Scientist: A loop histidine sits beside the strands that form this site on holo-[acyl-carrier-protein] synthase from Borreliaceae. The binder is a nanobody, numbered sequentially along its chain.

Target: MKSIGCDIIKVERFKNFLENKKKMERFFTHKEIENFKLKGGSIIESLAGKFAAKESLIKALSPLLQYKINYTLKDIEVIKSLKGNAEFCLHNEVEKFAIKMNLKLYLTISHEKEYAIAFVIVEN

Starting nanobody: QLQLVESGGGLVQAGGSMRLSCAASGTLSIFYMGWHRQAPGKQRELVAKIYYGSTYYDDSVKGRFTISRDNTKNTVYLQMNSLKVEDTAVYYCAARPNSAVTQYYWGQGTQVTVSS

Colleague: That is target H91, which meets the binder's CDR2, while CDR3 reaches toward target F88 and L105. The structures and outcomes are all computed, and none of these nanobodies has been made or assayed.

Scientist: What happens with Y56W and R96K?

Colleague: Binder Y56 rests against target H91, and R96 hydrogen-bonds to the backbone of target F88. The pair scores level with the start, which remains the working design. W56 only grazes target N92, while K96 forms a salt bridge with target E95, perhaps offsetting the lost contacts.

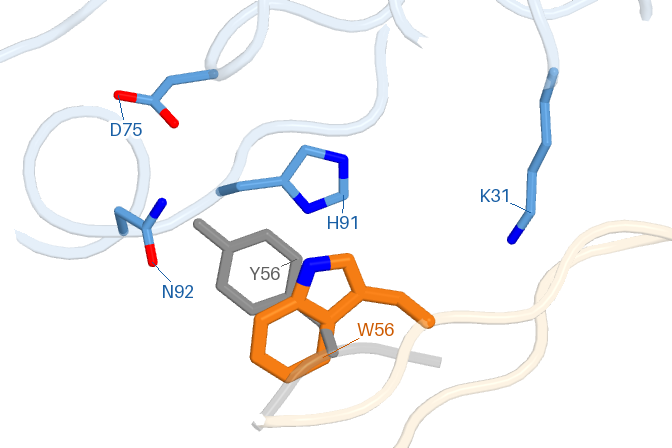
Y56W near target K31, H91 and N92, with the old side chain gray, the new one orange and target residues blue. Dashes in these pictures mark polar contacts in a single prediction; only those that persist from model to model count as bonds in the text.

Scientist: And Y32A with R96Q?

Colleague: Y32, in CDR1, brushes target C89 and E95, and R96 has that backbone bond. The predicted loss is large. No reliable pose emerges, so contacts cannot explain it or separate the substitutions.

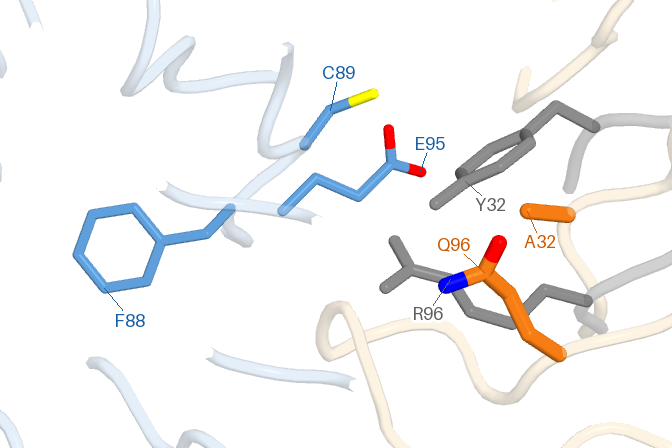
R96Q and Y32A beside target F88, C89 and E95.

Scientist: What about A100S and Q103D in CDR3?

Colleague: A100 pairs its backbone with target L105 and touches Y106, while binder Q103 hydrogen-bonds to target N102 and the I99 backbone. The modelled interface deteriorates. S100 makes only glancing contact and D103 lies against target K104, so the missing hydrogen bonds may be responsible.

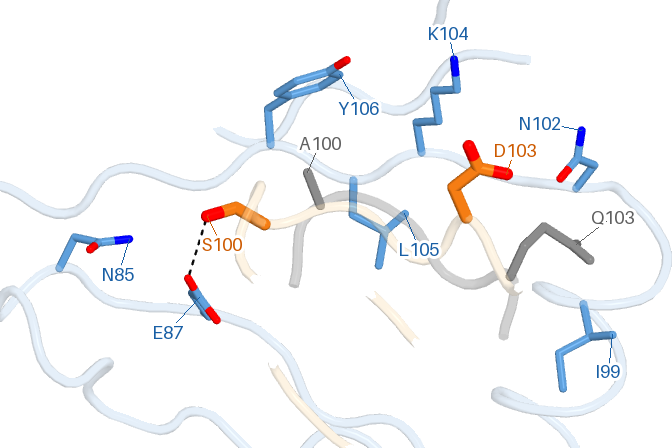
A100S and Q103D among target I99, N102, K104, L105 and Y106.

Scientist: How do Y52K and T102D fare?

Colleague: Y52 leans on target K31 and I79; T102 bonds to the backbones of target A98 and L103 and touches L105. This design scores far below the start, with no dependable pose. Charges may suit these partly nonpolar surfaces poorly.

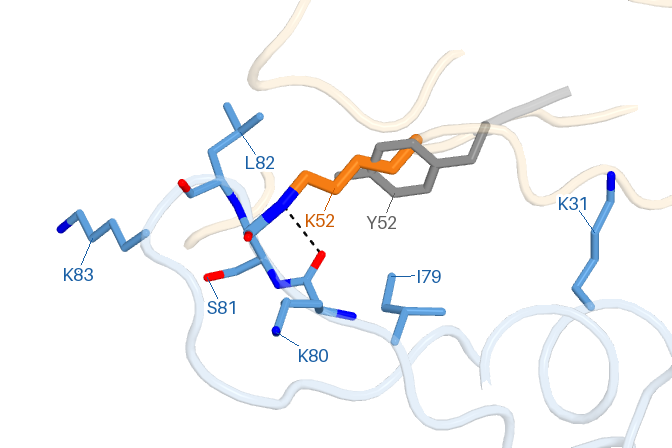
Y52K near target K31, I79 and S81.

Scientist: Suppose we combine R96H and V101Y.

Colleague: R96 holds the target's F88 backbone, and V101 skims target L103 and K104. The prediction is essentially unchanged. In a shifted pose, Y101 nestles among target L90, A98, I99 and L105, bonding to the L90 backbone. However, H96 has no steady partner and binder Y104 loses its bond to target E95, so gains and losses may cancel.

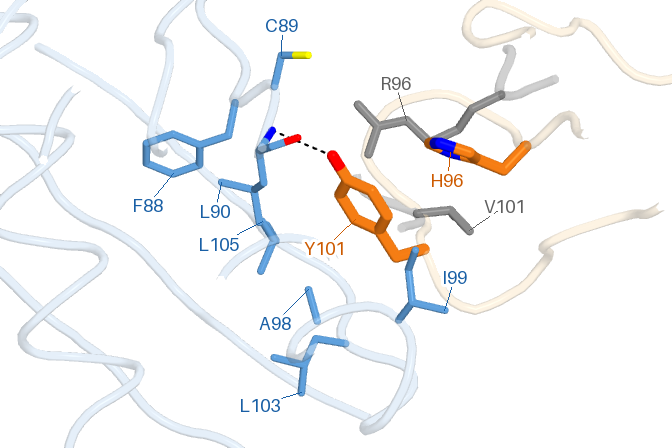
V101Y and R96H with target F88, L90, A98, I99 and L105.

Scientist: What do K49R and Y52L do in CDR2?

Colleague: K49 forms a salt bridge with target E95 and hydrogen bonds with H91 and the L90 backbone; binder Y52 covers target K31 and I79. The pair is predicted to destabilize the complex severely. The pose is uncertain, but arginine may not fit lysine's network, or leucine may cover too little surface.

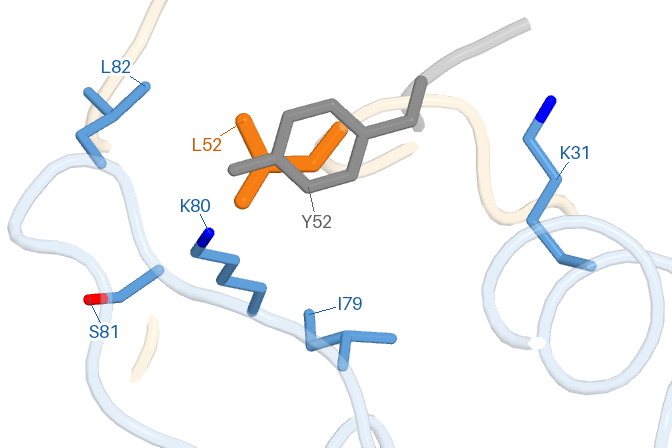
Y52L beside target K31, I79 and S81.

Scientist: And Y56R with A100V?

Colleague: Y56 touches target H91, and A100 meets target L105 and Y106. This is a predicted gain and becomes the working design. R56 keeps the histidine contact and adds a hydrogen bond to it, while V100 lightly touches target N85 and L105 through L107. The new bond may help, though neither substitution is isolated.

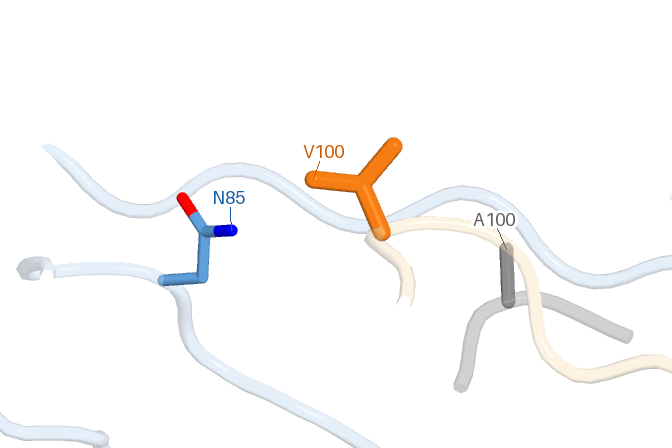
A100V near target N85, with the old binder laid onto the new pose.

Scientist: From there, what about R96H and P97A?

Colleague: R96 now has a salt bridge to target E87 as well as its backbone bond, and binder P97 has no lasting target contact. The modelled interface improves, and both substitutions carry forward. H96 merely grazes target F88 and A97 still has no partner, so contacts do not explain the gain. Removing proline might let CDR3 settle differently.

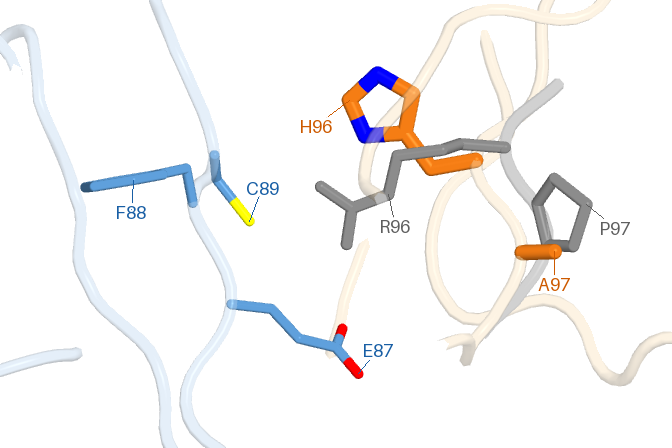
R96H and P97A near target E87, F88 and C89.

Scientist: What follows from F31N and Y51K?

Colleague: F31 lies against target E87 and C89. Y51 hydrogen-bonds to target E77 and H91 and also contacts K31 and C89. A large predicted loss follows, leaving no trustworthy pose. Removing both rings probably strips away important packing.

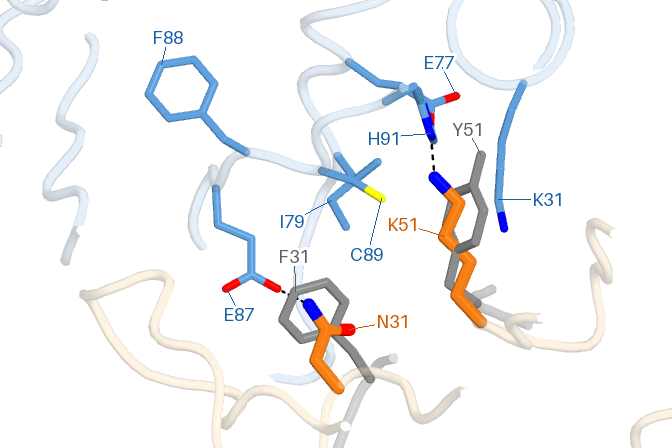
Y51K and F31N among target E77, E87, C89 and H91.

Scientist: How about S54E with N98F?

Colleague: S54 hydrogen-bonds to target K31, and N98 brushes target S81 and E87. This scores below the working design. F98 spreads over target I79, K80, S81 and E87, but E54 only touches the lysine, and binder R56 loses its bond to target H91. Those polar losses may outweigh the added packing.

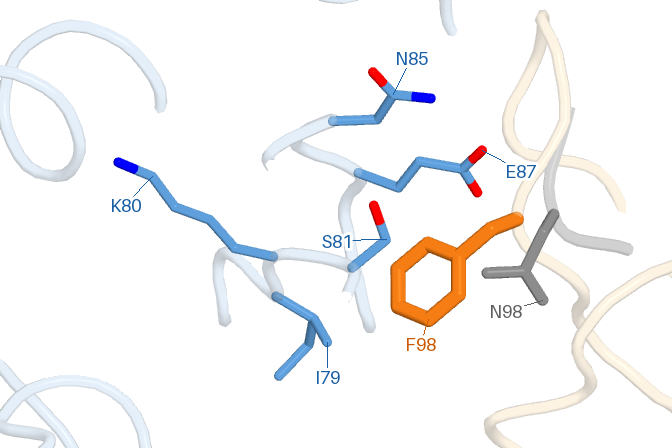
N98F beside target I79, K80, S81 and E87.

Scientist: And Y32L with H96Q?

Colleague: Both old contacts are faint, Y32 with target E95 and H96 with target F88. The pair is predicted to stabilize the complex and joins the working design. L32 grazes target C89, and Q96 restores a hydrogen bond to the target's F88 backbone, a plausible contribution. Glutamine also appears in the heavy loss with Y32A, so its surroundings probably matter.

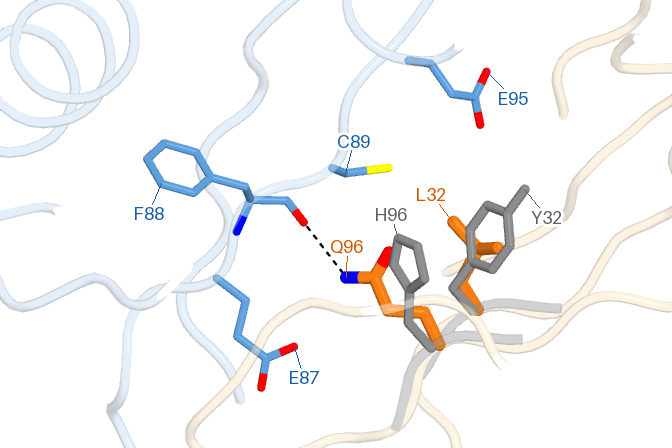
Y32L and H96Q with target F88, C89 and E95.

Scientist: What do Y51D and V101W give?

Colleague: Y51 bonds to target E77 and rests on C89 and H91; binder V101 contacts target K104 and Y106. The modelled interface deteriorates sharply. W101 keeps both partners, whereas D51 trades the ring's contacts for a salt bridge with target K31, probably a poor exchange.

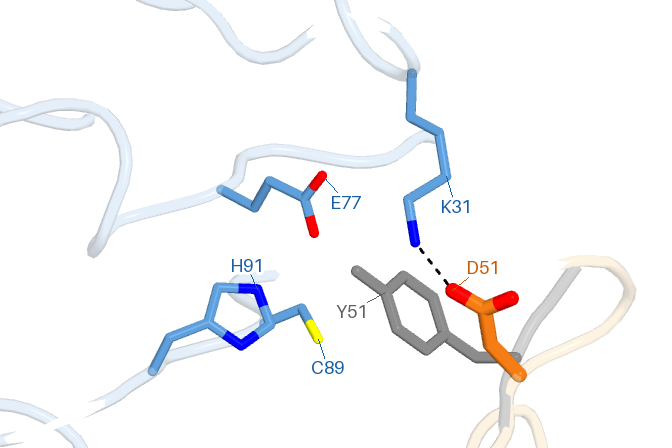
Y51D near target K31, E77, C89 and H91.

Scientist: What about R56L and V101T?

Colleague: R56 bonds to target H91, and V101 sits against target K104 and Y106. The result is roughly a tie, so the working design stays. The pose shifts, with L56 still on the histidine and T101 on the lysine. Binder S99 gains a bond to target E87, perhaps compensating for backbone bonds lost elsewhere.

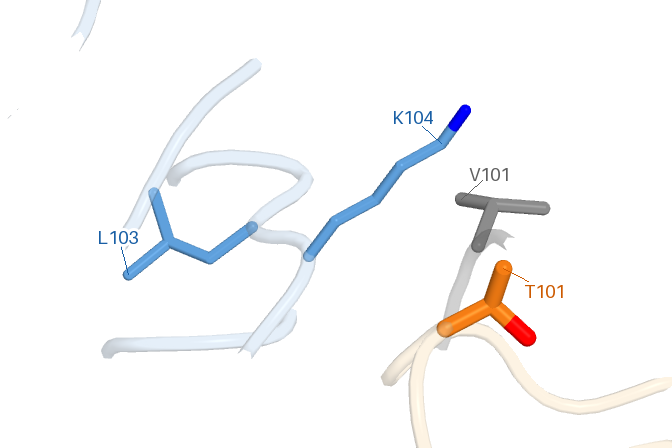
V101T near target L103 and K104, with the old binder laid onto the new pose.

Scientist: And Y51K together with V101W?

Colleague: Y51 again starts against target E77, C89 and H91, and V101 against target K104 and Y106. The design scores far below the working design. K51 turns toward target I79, E87 and the F88 backbone, while W101 retains only target K104. Even with a new salt bridge, lysine seems unable to replace the ring.

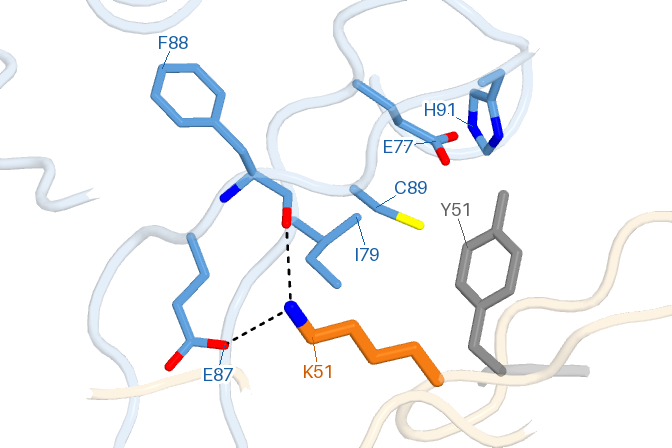
Y51K among target E77, I79, E87, F88 and H91.

Scientist: How do V100T and Y104F compare?

Colleague: V100 skims target L105 and Y106, and binder Y104 hydrogen-bonds to target E95. There is no clear predicted change, and neither is kept. T100 makes the same light contacts, while F104 rests on target I99. That packing, or a new salt bridge from binder R56 to target E77, may make up for the hydroxyl.

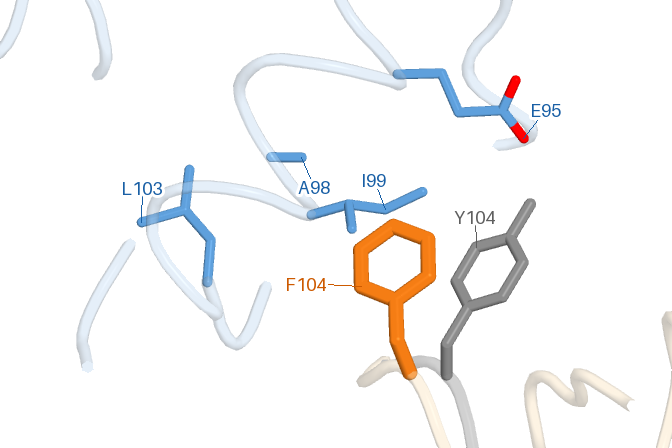
Y104F beside target E95 and I99.

Scientist: What happens with S54E and T102R?

Colleague: S54 now just reaches target K31, and T102 lies against target L105, backbone bonded to backbone. The outcome is a predicted loss. R102 keeps that pairing and adds a salt bridge to target E87, but Q96 loses its backbone bond. E54 touches target K31 without a salt bridge, and both designs containing it lose ground, making it a suspect.

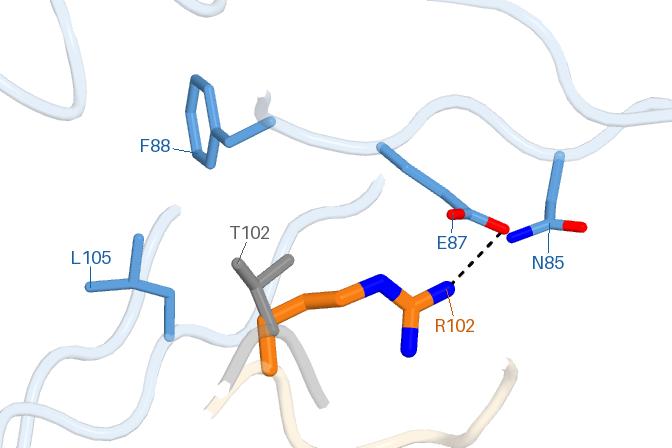
T102R with target E87, F88 and L105.

Scientist: And N98Y with T102L?

Colleague: N98 lightly meets target S81 and E87, while T102 pairs with target L105. The design scores about even and is not adopted. Y98 packs against the same two partners; L102 keeps the backbone pairing and adds target F88. Losing binder Q96's hydrogen bond may cancel the extra packing.

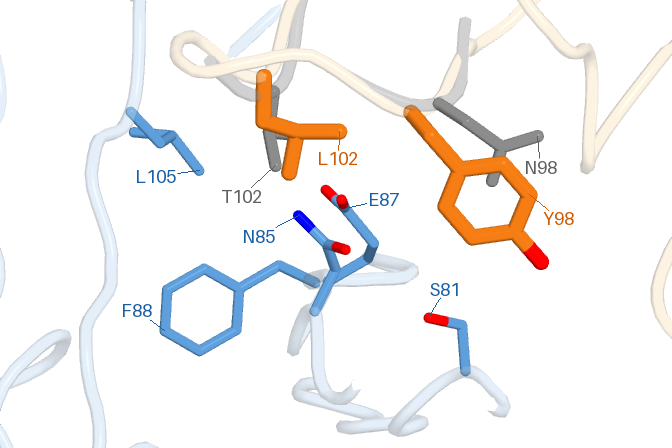
T102L and N98Y near target S81, E87, F88 and L105.

Scientist: What about R56H and S99Y?

Colleague: R56 packs and bonds with target H91, and S99 brushes target N85 and E87. These are predicted to destabilize the complex greatly. H56 scarcely reaches the target histidine, while Y99 contacts target K83 and N85 and bonds through its backbone to E87. Weaker contact at 56 or bulk at 99 could be responsible.

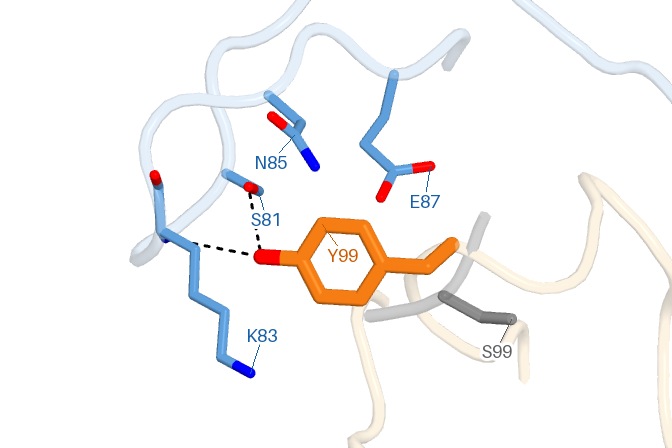
S99Y beside target K83, N85 and E87.

Scientist: And Y51N with T102E?

Colleague: Y51 holds target E77, C89 and H91, and T102 lies along target L105. The predicted loss is large, and no pose is convincing. This fits the other replacements of Y51, although an acid at 102 may also hurt.

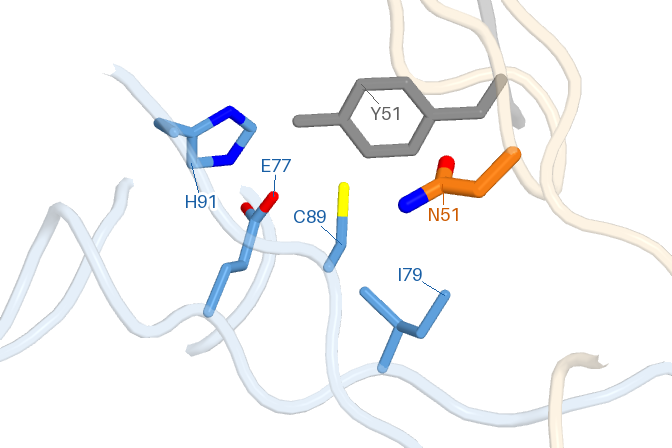
Y51N near target E77, I79, C89 and H91.

Scientist: Which design comes out best overall?

Colleague: The one carrying Y32L, Y56R, R96Q, P97A and A100V. It scores far above the start, and its interface is predicted with confidence.

Its sequence: QLQLVESGGGLVQAGGSMRLSCAASGTLSIFLMGWHRQAPGKQRELVAKIYYGSTRYDDSVKGRFTISRDNTKNTVYLQMNSLKVEDTAVYYCAAQANSVVTQYYWGQGTQVTVSS

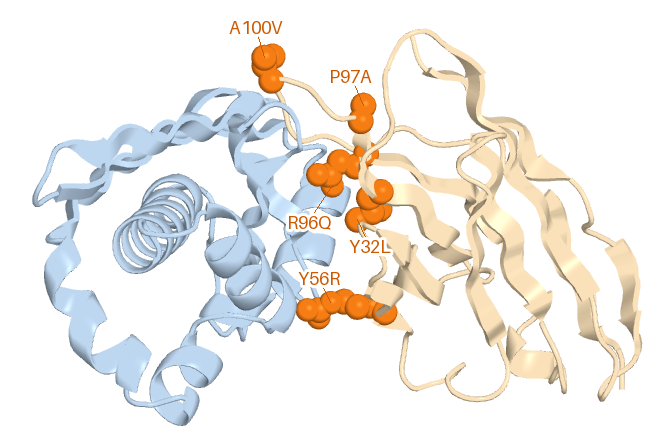
The final complex, with the target pale blue, the binder pale orange and side chains that differ from the start as orange spheres.

Scientist: So what does this target want from a binder?

Colleague: The predictions favor a CDR2 gathered around target H91. Binder K49 bonds to that histidine and bridges to target E95, Y51 offers a ring and a bond to target E77, and Y52 covers target I79. Arginine suits position 56, though leucine appears tolerable. In CDR1, F31 covers target C89, with leucine alongside at 32.

In CDR3, they favor Q96 bonding to the target's F88 backbone, alanine at 97, and valines at 100 and 101. Position 102 pairs with the backbone of target L105 and accepts threonine or leucine. Binder Q103 meets target K104, and position 104 takes tyrosine or phenylalanine.

Because the substitutions come in pairs, individual blame is tentative. Still, the predictions argue against replacing binder Y51 or Y52, against acids at 54, 102 or 103, and against counting on a new salt bridge to repay lost aromatic packing.